The target was CTP synthase, with this sequence: MEDIMHIQSAFLRNVISQVILKALRKKGYQSADVELNDIFVKYSENEKKVRVHLDIDALVSRGDLMAILKQAGVL

The starting design was a minibinder of 73 residues: DSSDRIRFLHVDFEIPVDDEFKKRLEAFKEMIKKFDDAEEENEDLRDEAEKLFSKIADTIVDAIIKVIAKKVQ

In silico complex, binder last:
Amino acid sequence: MEDIMHIQSAFLRNVISQVILKALRKKGYQSADVELNDIFVKYSENEKKVRVHLDIDALVSRGDLMAILKQAGVL
Amino acid sequence: DSSDRIRFLHVDFEIPVDDEFKKRLEAFKEMIKKFDDAEEENEDLRDEAEKLFSKIADTIVDAIIKVIAKKVQ
């Protein structure tokens, strides 16, 4: 069985984006901004996996971008 | 401050399912319905959603950081 949960509420998307921003700021990315444009959550019992798909716009300061690249091992 | 905008990031990740996650999935579905039925924003719904999504926030952020790093490479 598959369940597809499409989050269409602007209120819920706003709450989720604020949670994401809070977690980003906890990691040190203080000037990051994220707008969550779309989110799907799909559950497949046959695969025993949940797949999450996010469509986001991100605004990242030059300093935070450098920090992200260092964390990812690119710098 | 001037910033680099990274637009239209598609972030995909998978979470393996266990019994505890199945319970959270049902709560998540109920929460989506409450938000779809809500006529106005309210603090109780906000607190409920924050509590649920905070449990996977680190997973989400880690996935986002990886996508950003790939895109600007």
């Amino acid at each position: 069985m598959e369940d597809i949960m499409h989050i269409q509420s602007a209120f819920l998307r706003n709450v989720i984006s604020q949670v994401i921003l809070k977690a980003l700021r906890k990691k040190g990315y203080q000037s990051a901004d994220v707008e969550l444009n779309d989110i799907f959550v799909k559950y497949s019992e046959n695969e025993k996996k949940v797949r999450v798909h996010l469509d986001i716009d991100a605004l990242v300061s030059r300093g935070d971008l450098m920090a992200i690249l260092k964390q990812a091992g690119v710098l | 401050d001037s910033s680099d905008r990274i637009r239209f990031l598609h972030v995909d990740f998978e979470i393996p399912v266990d019994d505890e996650f199945k319970k959270r999935l049902e709560a998540f579905k109920e929460m989506i319905k409450k938000f779809d039925d809500a006529e106005e924003e309210n603090e109780d719904l906000r607190d409920e959603a924050e509590k649920l999504f905070s449990k996977i926030a680190d997973t989400i952020v880690d996935a986002i950081i990886k996508v950003i790093a790939k895109k600007v490479q």

All structures and binding outcomes described here are computational predictions, and none has been measured.

The first mutant, F35I/L45A, took the starting design as its template. Binder F35, in the first helix, had rested on target F11 and L12, and L45, in the second helix, on F11. Predicted binding was reduced. I35 only grazed target L12 and A45 made no lasting contact, suggesting that the smaller pair left this hydrophobic patch poorly covered.

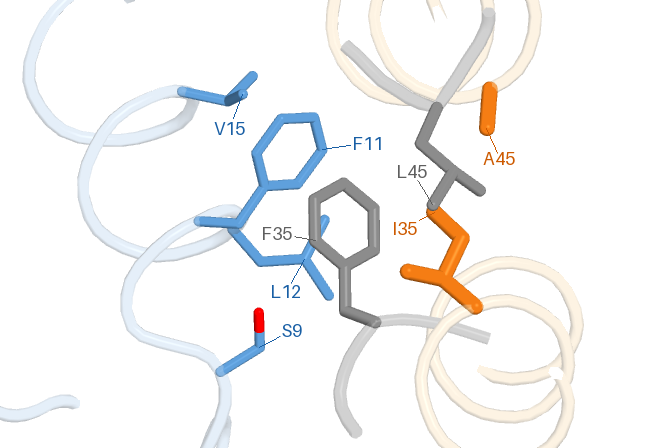
F35I/L45A is shown with target S9, F11, L12 and V15, with old side chains in gray, new ones in orange and target residues in blue. Only one of the repeated predictions is pictured each time, with dashes for its possible hydrogen bonds; only those that persist from model to model count as bonds in the text.

E41Y/F53E changed a loop glutamate that lay against target F11 and a second-helix phenylalanine that touched target I16 and V19. The predicted effect was strongly negative. The binder could not be placed reliably on the target, so no new contacts could be assigned. Burying a carboxylate among nonpolar side chains is costly, which made F53E the likelier cause, although the two mutations were not separated.

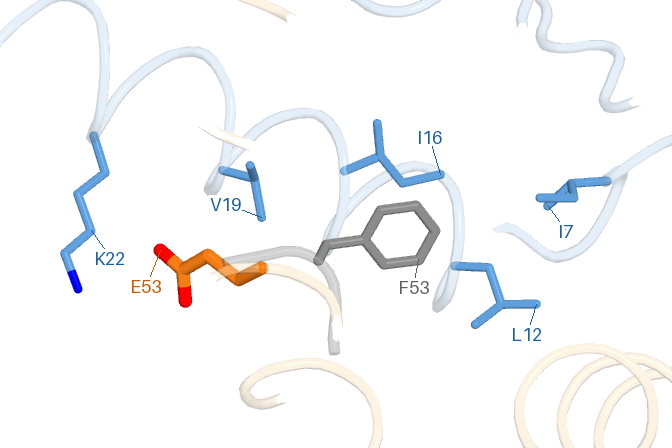
The site of F53E is shown with target I7, L12, I16, V19 and K22.

R7H/D12W altered the binder's strand, where R7 formed a salt bridge with target D57 and D12 a hydrogen bond with target H53. Predicted binding was essentially unchanged, and the template was kept. H7 brushed target I56 and D57, W12 lay against target R51 and H53, and binder H10 gained a hydrogen bond to target D55. The new contacts may have offset the lost polar ones, or neither set may have mattered much.

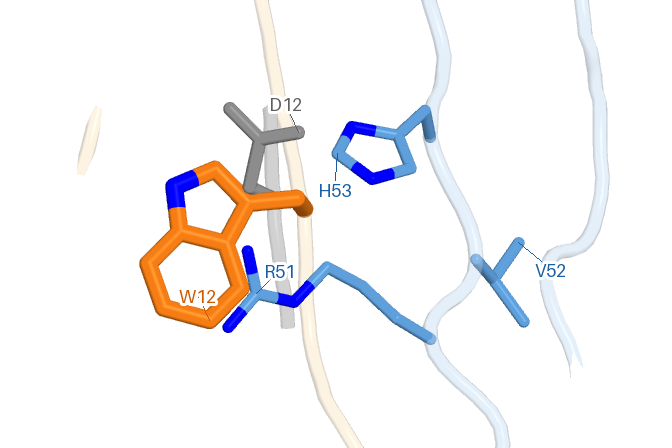
D12W is shown beside target R51, V52 and H53.

D4G/K29A trimmed two side chains. Loop residue D4 had touched target L65 and made a backbone hydrogen bond to V60, while K29, in the first helix, had paired with target D3 and leaned on M5. The predicted effect was neutral, and neither mutation was retained. G4 preserved the backbone bond, which needs no side chain, and A29 scarcely reached target M5. The salt bridge to target D3 appeared dispensable.

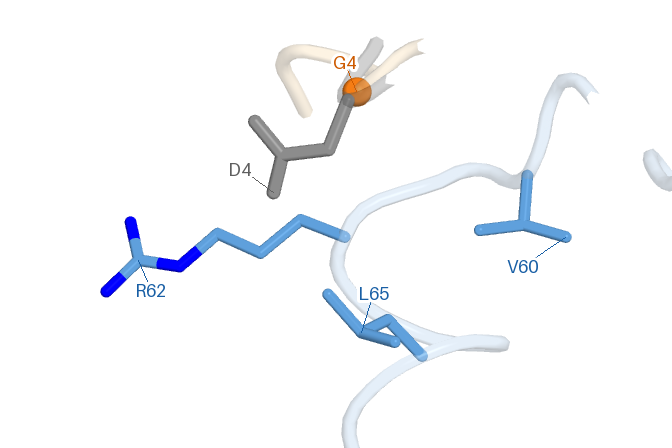
D4G is shown near target V60, R62 and L65.

I65A shortened a second-helix isoleucine that had sat against target Y29. This mutant was predicted to bind more weakly. The alanine made only glancing contact with target I68, and binder L9 and I64 both lost contact with target I56. New backbone hydrogen bonds near the binder's N-terminus apparently did not make up for the missing hydrophobic packing.

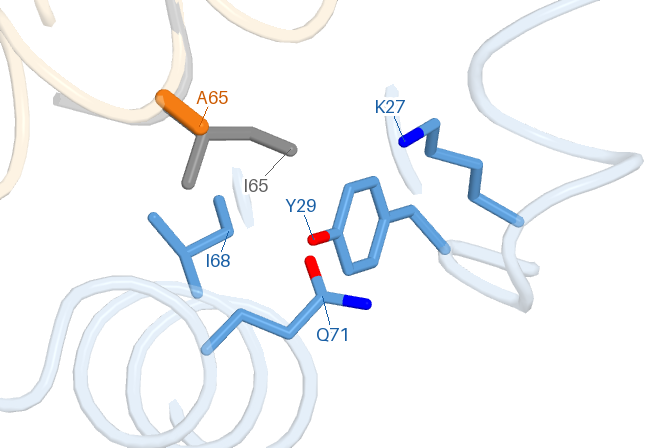
I65A is shown with target K27, Y29, I68 and Q71.

R5V/E41T replaced a strand arginine that lay on target L59 and the loop glutamate beside target F11. Predicted binding was improved, and this mutant became the template. The local contacts did not explain the gain, since V5 only skimmed target A58 and L59 and T41 had no persistent partner. Elsewhere, binder H10 gained a hydrogen bond to target D55 and binder K22 met target Y43, while some other packing was lost. Valine's preference for strands may have helped, but neither mutation was tested alone.

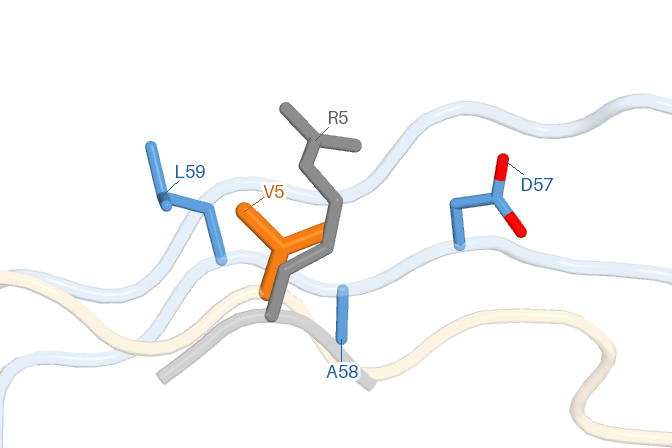
R5V is shown alongside target D57, A58 and L59.

R7F, made on this new template, exchanged the strand arginine that paired with target D57 for an aromatic residue. The predicted effect was positive, and the mutation was carried into the template. F7 settled against target V60 and L65, and the strand pairing shifted by one residue: the backbone bond to target A58 passed from binder I6 to F7, and that to target V60 from binder D4 to V5. The ring probably anchored this register on a nonpolar patch, which the more polar histidine of R7H/D12W had not engaged.

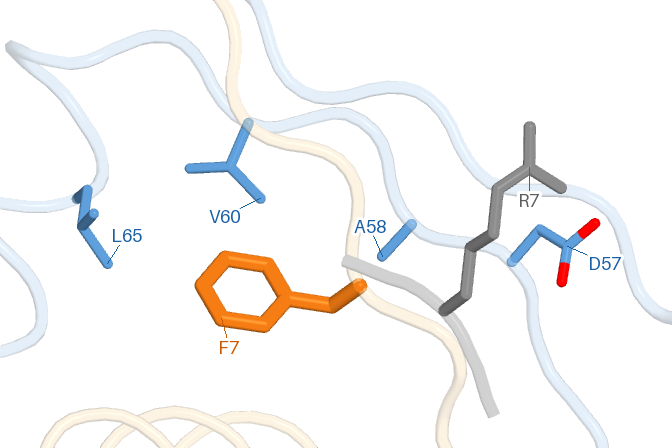
R7F is shown with target D57, A58, V60 and L65.

K29R kept the positive charge of the first-helix lysine that paired with target D3 and touched M5. Predicted binding stayed about the same, so the template kept its lysine. R29 still lay against target M5 but made no salt bridge to D3, and the ion pair between binder D19 and target K48 also disappeared. As in D4G/K29A, the bridge to target D3 seemed to contribute little.

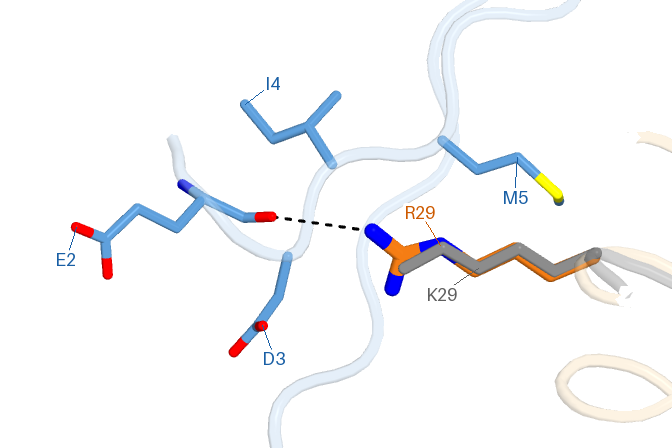
K29R is shown beside target E2, D3, I4 and M5.

K29R/I65L combined that same substitution with a change to the isoleucine that now contacted target Y29 and I68. The predicted effect was neutral, and the pair was not adopted. This time R29 did form the salt bridge with target D3, while L65 maintained the isoleucine's contacts. Set beside I65A, the result suggested that position 65 needed nonpolar bulk more than a particular branching pattern.

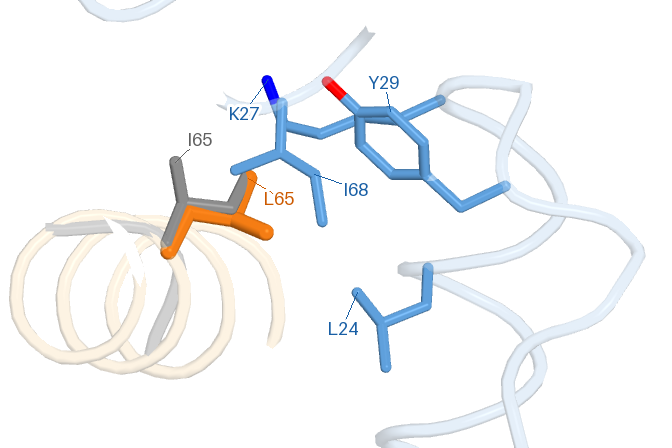
I65L is shown among target L24, K27, Y29 and I68.

F53I replaced the second-helix phenylalanine, which in this template reached target I7, I16, I39 and V41. The mutant was predicted to bind more weakly. I53 touched target I16 and V19 on the helix but no longer reached the loop or strand residues. Hydrophobicity alone thus seemed insufficient, and the longer, flat ring was probably needed to span these parts of the target.

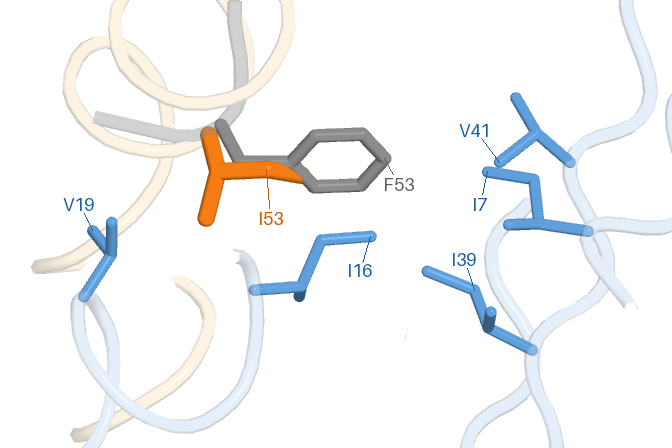
F53I is shown with target I7, I16, V19, I39 and V41.

F21W enlarged a first-helix ring that rested on target V50. Predicted binding was reduced. W21 still met target V50 and some packing was gained nearby, but binder D19 lost its salt bridge to target K48 and binder K22 its contact with target Y43. The bulkier indole may have nudged the start of the helix out of place, although these mixed changes did not establish a cause.

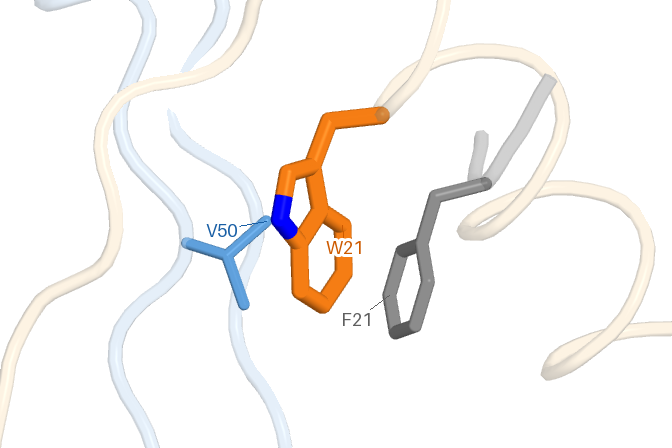
F21W is shown next to target V50.

E14G/K22P changed both the strand and the first helix. E14 had formed salt bridges with target K49 and R51, while lying near the like-charged E47, and K22 had touched target Y43 and paired with E45. The predicted effect was negative. G14 made only faint contact with target K49, V50 and R51, and P22 stayed on target Y43 without the ion pair. Glycine tends to loosen strands and proline to disrupt helices, so backbone effects could have mattered as much as the lost charges, and neither mutation could be singled out.

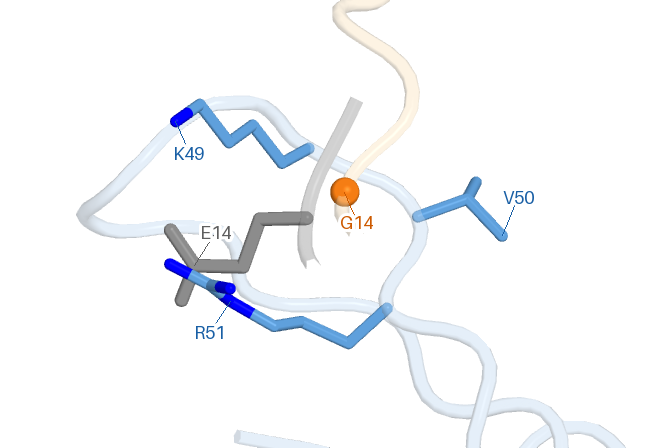
E14G is shown alongside target K49, V50 and R51.

E14W/I15Y replaced the same glutamate, the partner of target K49 and R51, and its strand neighbor, whose backbone bonded to target V50. Predicted binding was effectively unchanged, and the template stood. W14 spread across target S44, K49, V50 and R51, while Y15 kept the backbone bond and added packing against V50. Binder D12 also gained a salt bridge to target R51. The glutamate therefore seemed replaceable, at least when other contacts took over.

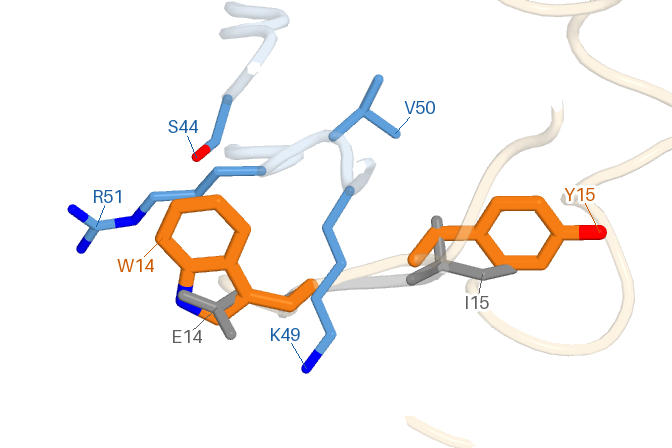
E14W/I15Y is shown with target S44, K49, V50 and R51.

F28Y added a hydroxyl to a first-helix ring that contacted target M5 and L12. Weaker binding was predicted. Y28 stayed on target M5 but exchanged L12 for I7, and binder L25 lost contact with target V41. The hydroxyl was probably hard to accommodate in these nonpolar surroundings, where it would shed water without gaining a good hydrogen-bond partner.

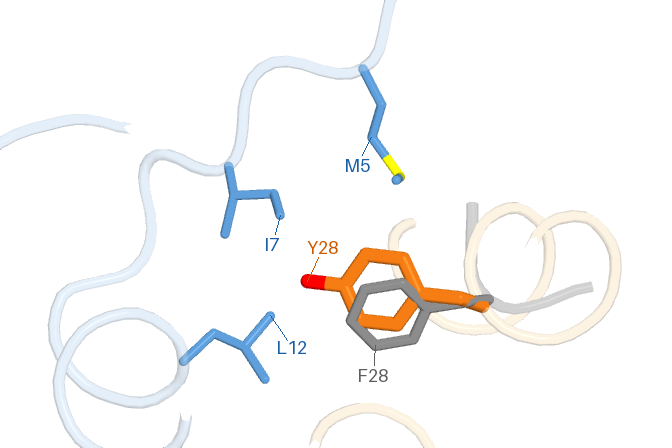
F28Y is shown among target M5, I7 and L12.

E50D/I56L made conservative changes in the second helix, where E50 lay against target V19 and binder I56 just reached target V52. The predicted effect was neutral, and neither was carried forward. The shorter D50 only brushed target V15 and V19, and L56 remained in marginal contact with target V52. Neither position appeared sensitive to so modest a change of shape.

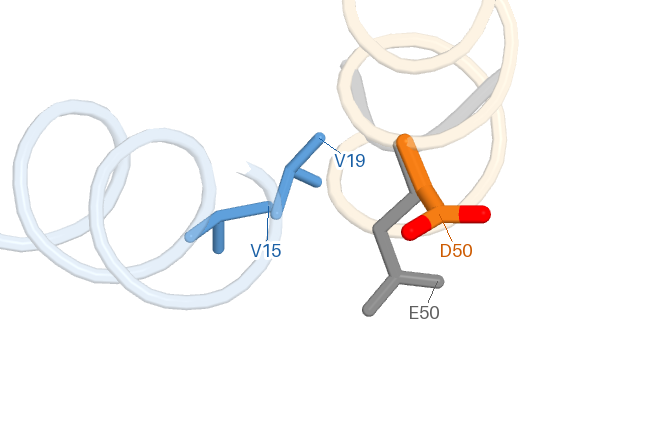
E50D is shown near target V15 and V19.

I15L altered the strand residue that was hydrogen-bonded through its backbone to target V50. The mutant was predicted to bind about as tightly as the template, which was retained. L15 kept the bond and added packing against target V50, while binder E14 stopped packing against target K49. Together with E14W/I15Y, this suggested that position 15 contributed mainly through its backbone.

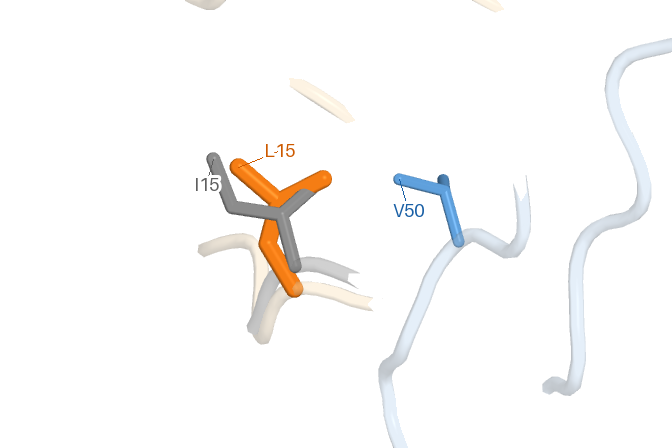
I15L is shown beside target V50.

D62Q removed the charge from a second-helix residue that formed a salt bridge with target K27. Predicted binding was practically unchanged, and the aspartate stayed in the template. Q62 made a hydrogen bond to target Q71 instead. One polar contact may have substituted for the other, or competition from water may have left both worth little.

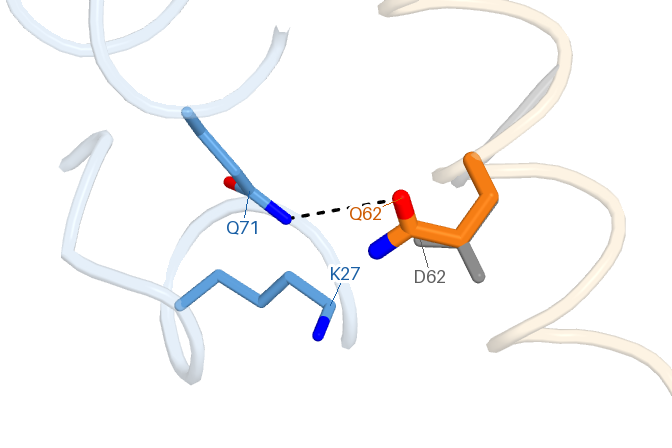
D62Q is shown with target K27 and Q71.

F21R put a charged side chain in place of the first-helix phenylalanine that covered target V50. The predicted effect was negative. R21 found no stable partner on the target, and although binder L25 came into contact with target V50, the salt bridge between binder D19 and target K48 was lost. With tryptophan also disfavored, this site seemed to prefer a nonpolar side chain of about phenylalanine's size.

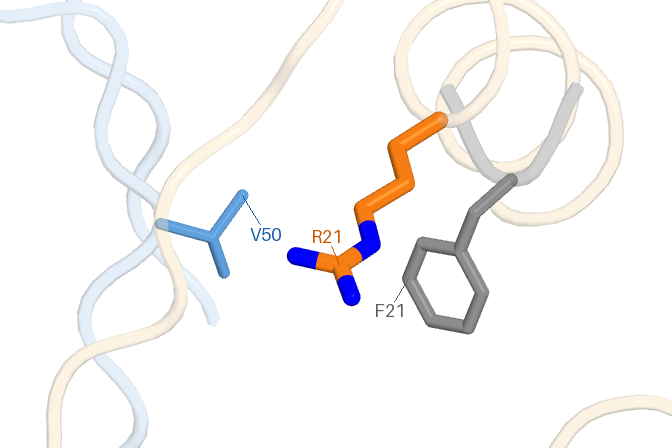
F21R is shown next to target V50.

The best design overall carried R5V/R7F/E41T. Its interface was modelled with confidence, and it was predicted to bind far more tightly than the starting design.

Its sequence was: DSSDVIFFLHVDFEIPVDDEFKKRLEAFKEMIKKFDDAEETNEDLRDEAEKLFSKIADTIVDAIIKVIAKKVQ

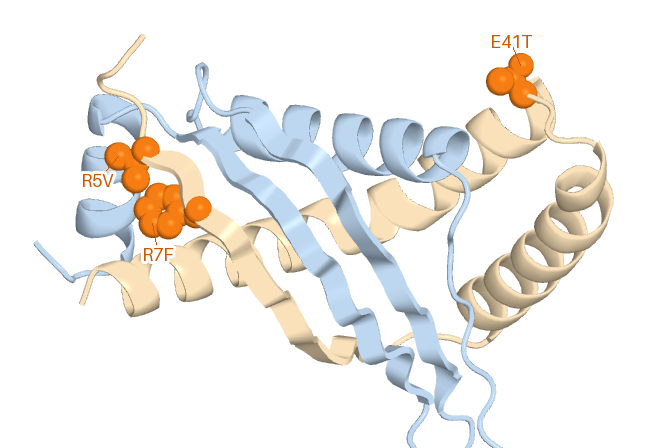
The whole final complex is shown with the target in pale blue, the binder in pale orange and the side chains of R5V/R7F/E41T as orange spheres.

Taken together, the predictions favored a binder whose strand paired backbone to backbone along target K48 to V60, and whose helices covered the adjoining hydrophobic surface. On the strand, they favored phenylalanine at binder position 7, against target V60 and L65, on a background of V5 and loop residue T41, whose benefit was seen only jointly. On the helices, they favored phenylalanine at position 21 over target V50, at 28 against target M5 and L12, and at 53 among target I7, I16, I39 and V41. Isoleucine or leucine suited position 65, beside target Y29 and I68, and binder F35 and L45 were better kept than shrunk together.

Salt bridges from binder positions 29 and 62 made little difference to predicted binding, and positions 12, 14 and 15 accepted large aromatic side chains in the combinations tried. The predictions disfavored shrinking the hydrophobic anchors, enlarging the ring at 21, introducing a charge or hydroxyl into the nonpolar contacts, and combining glycine in the pairing strand with proline in the first helix.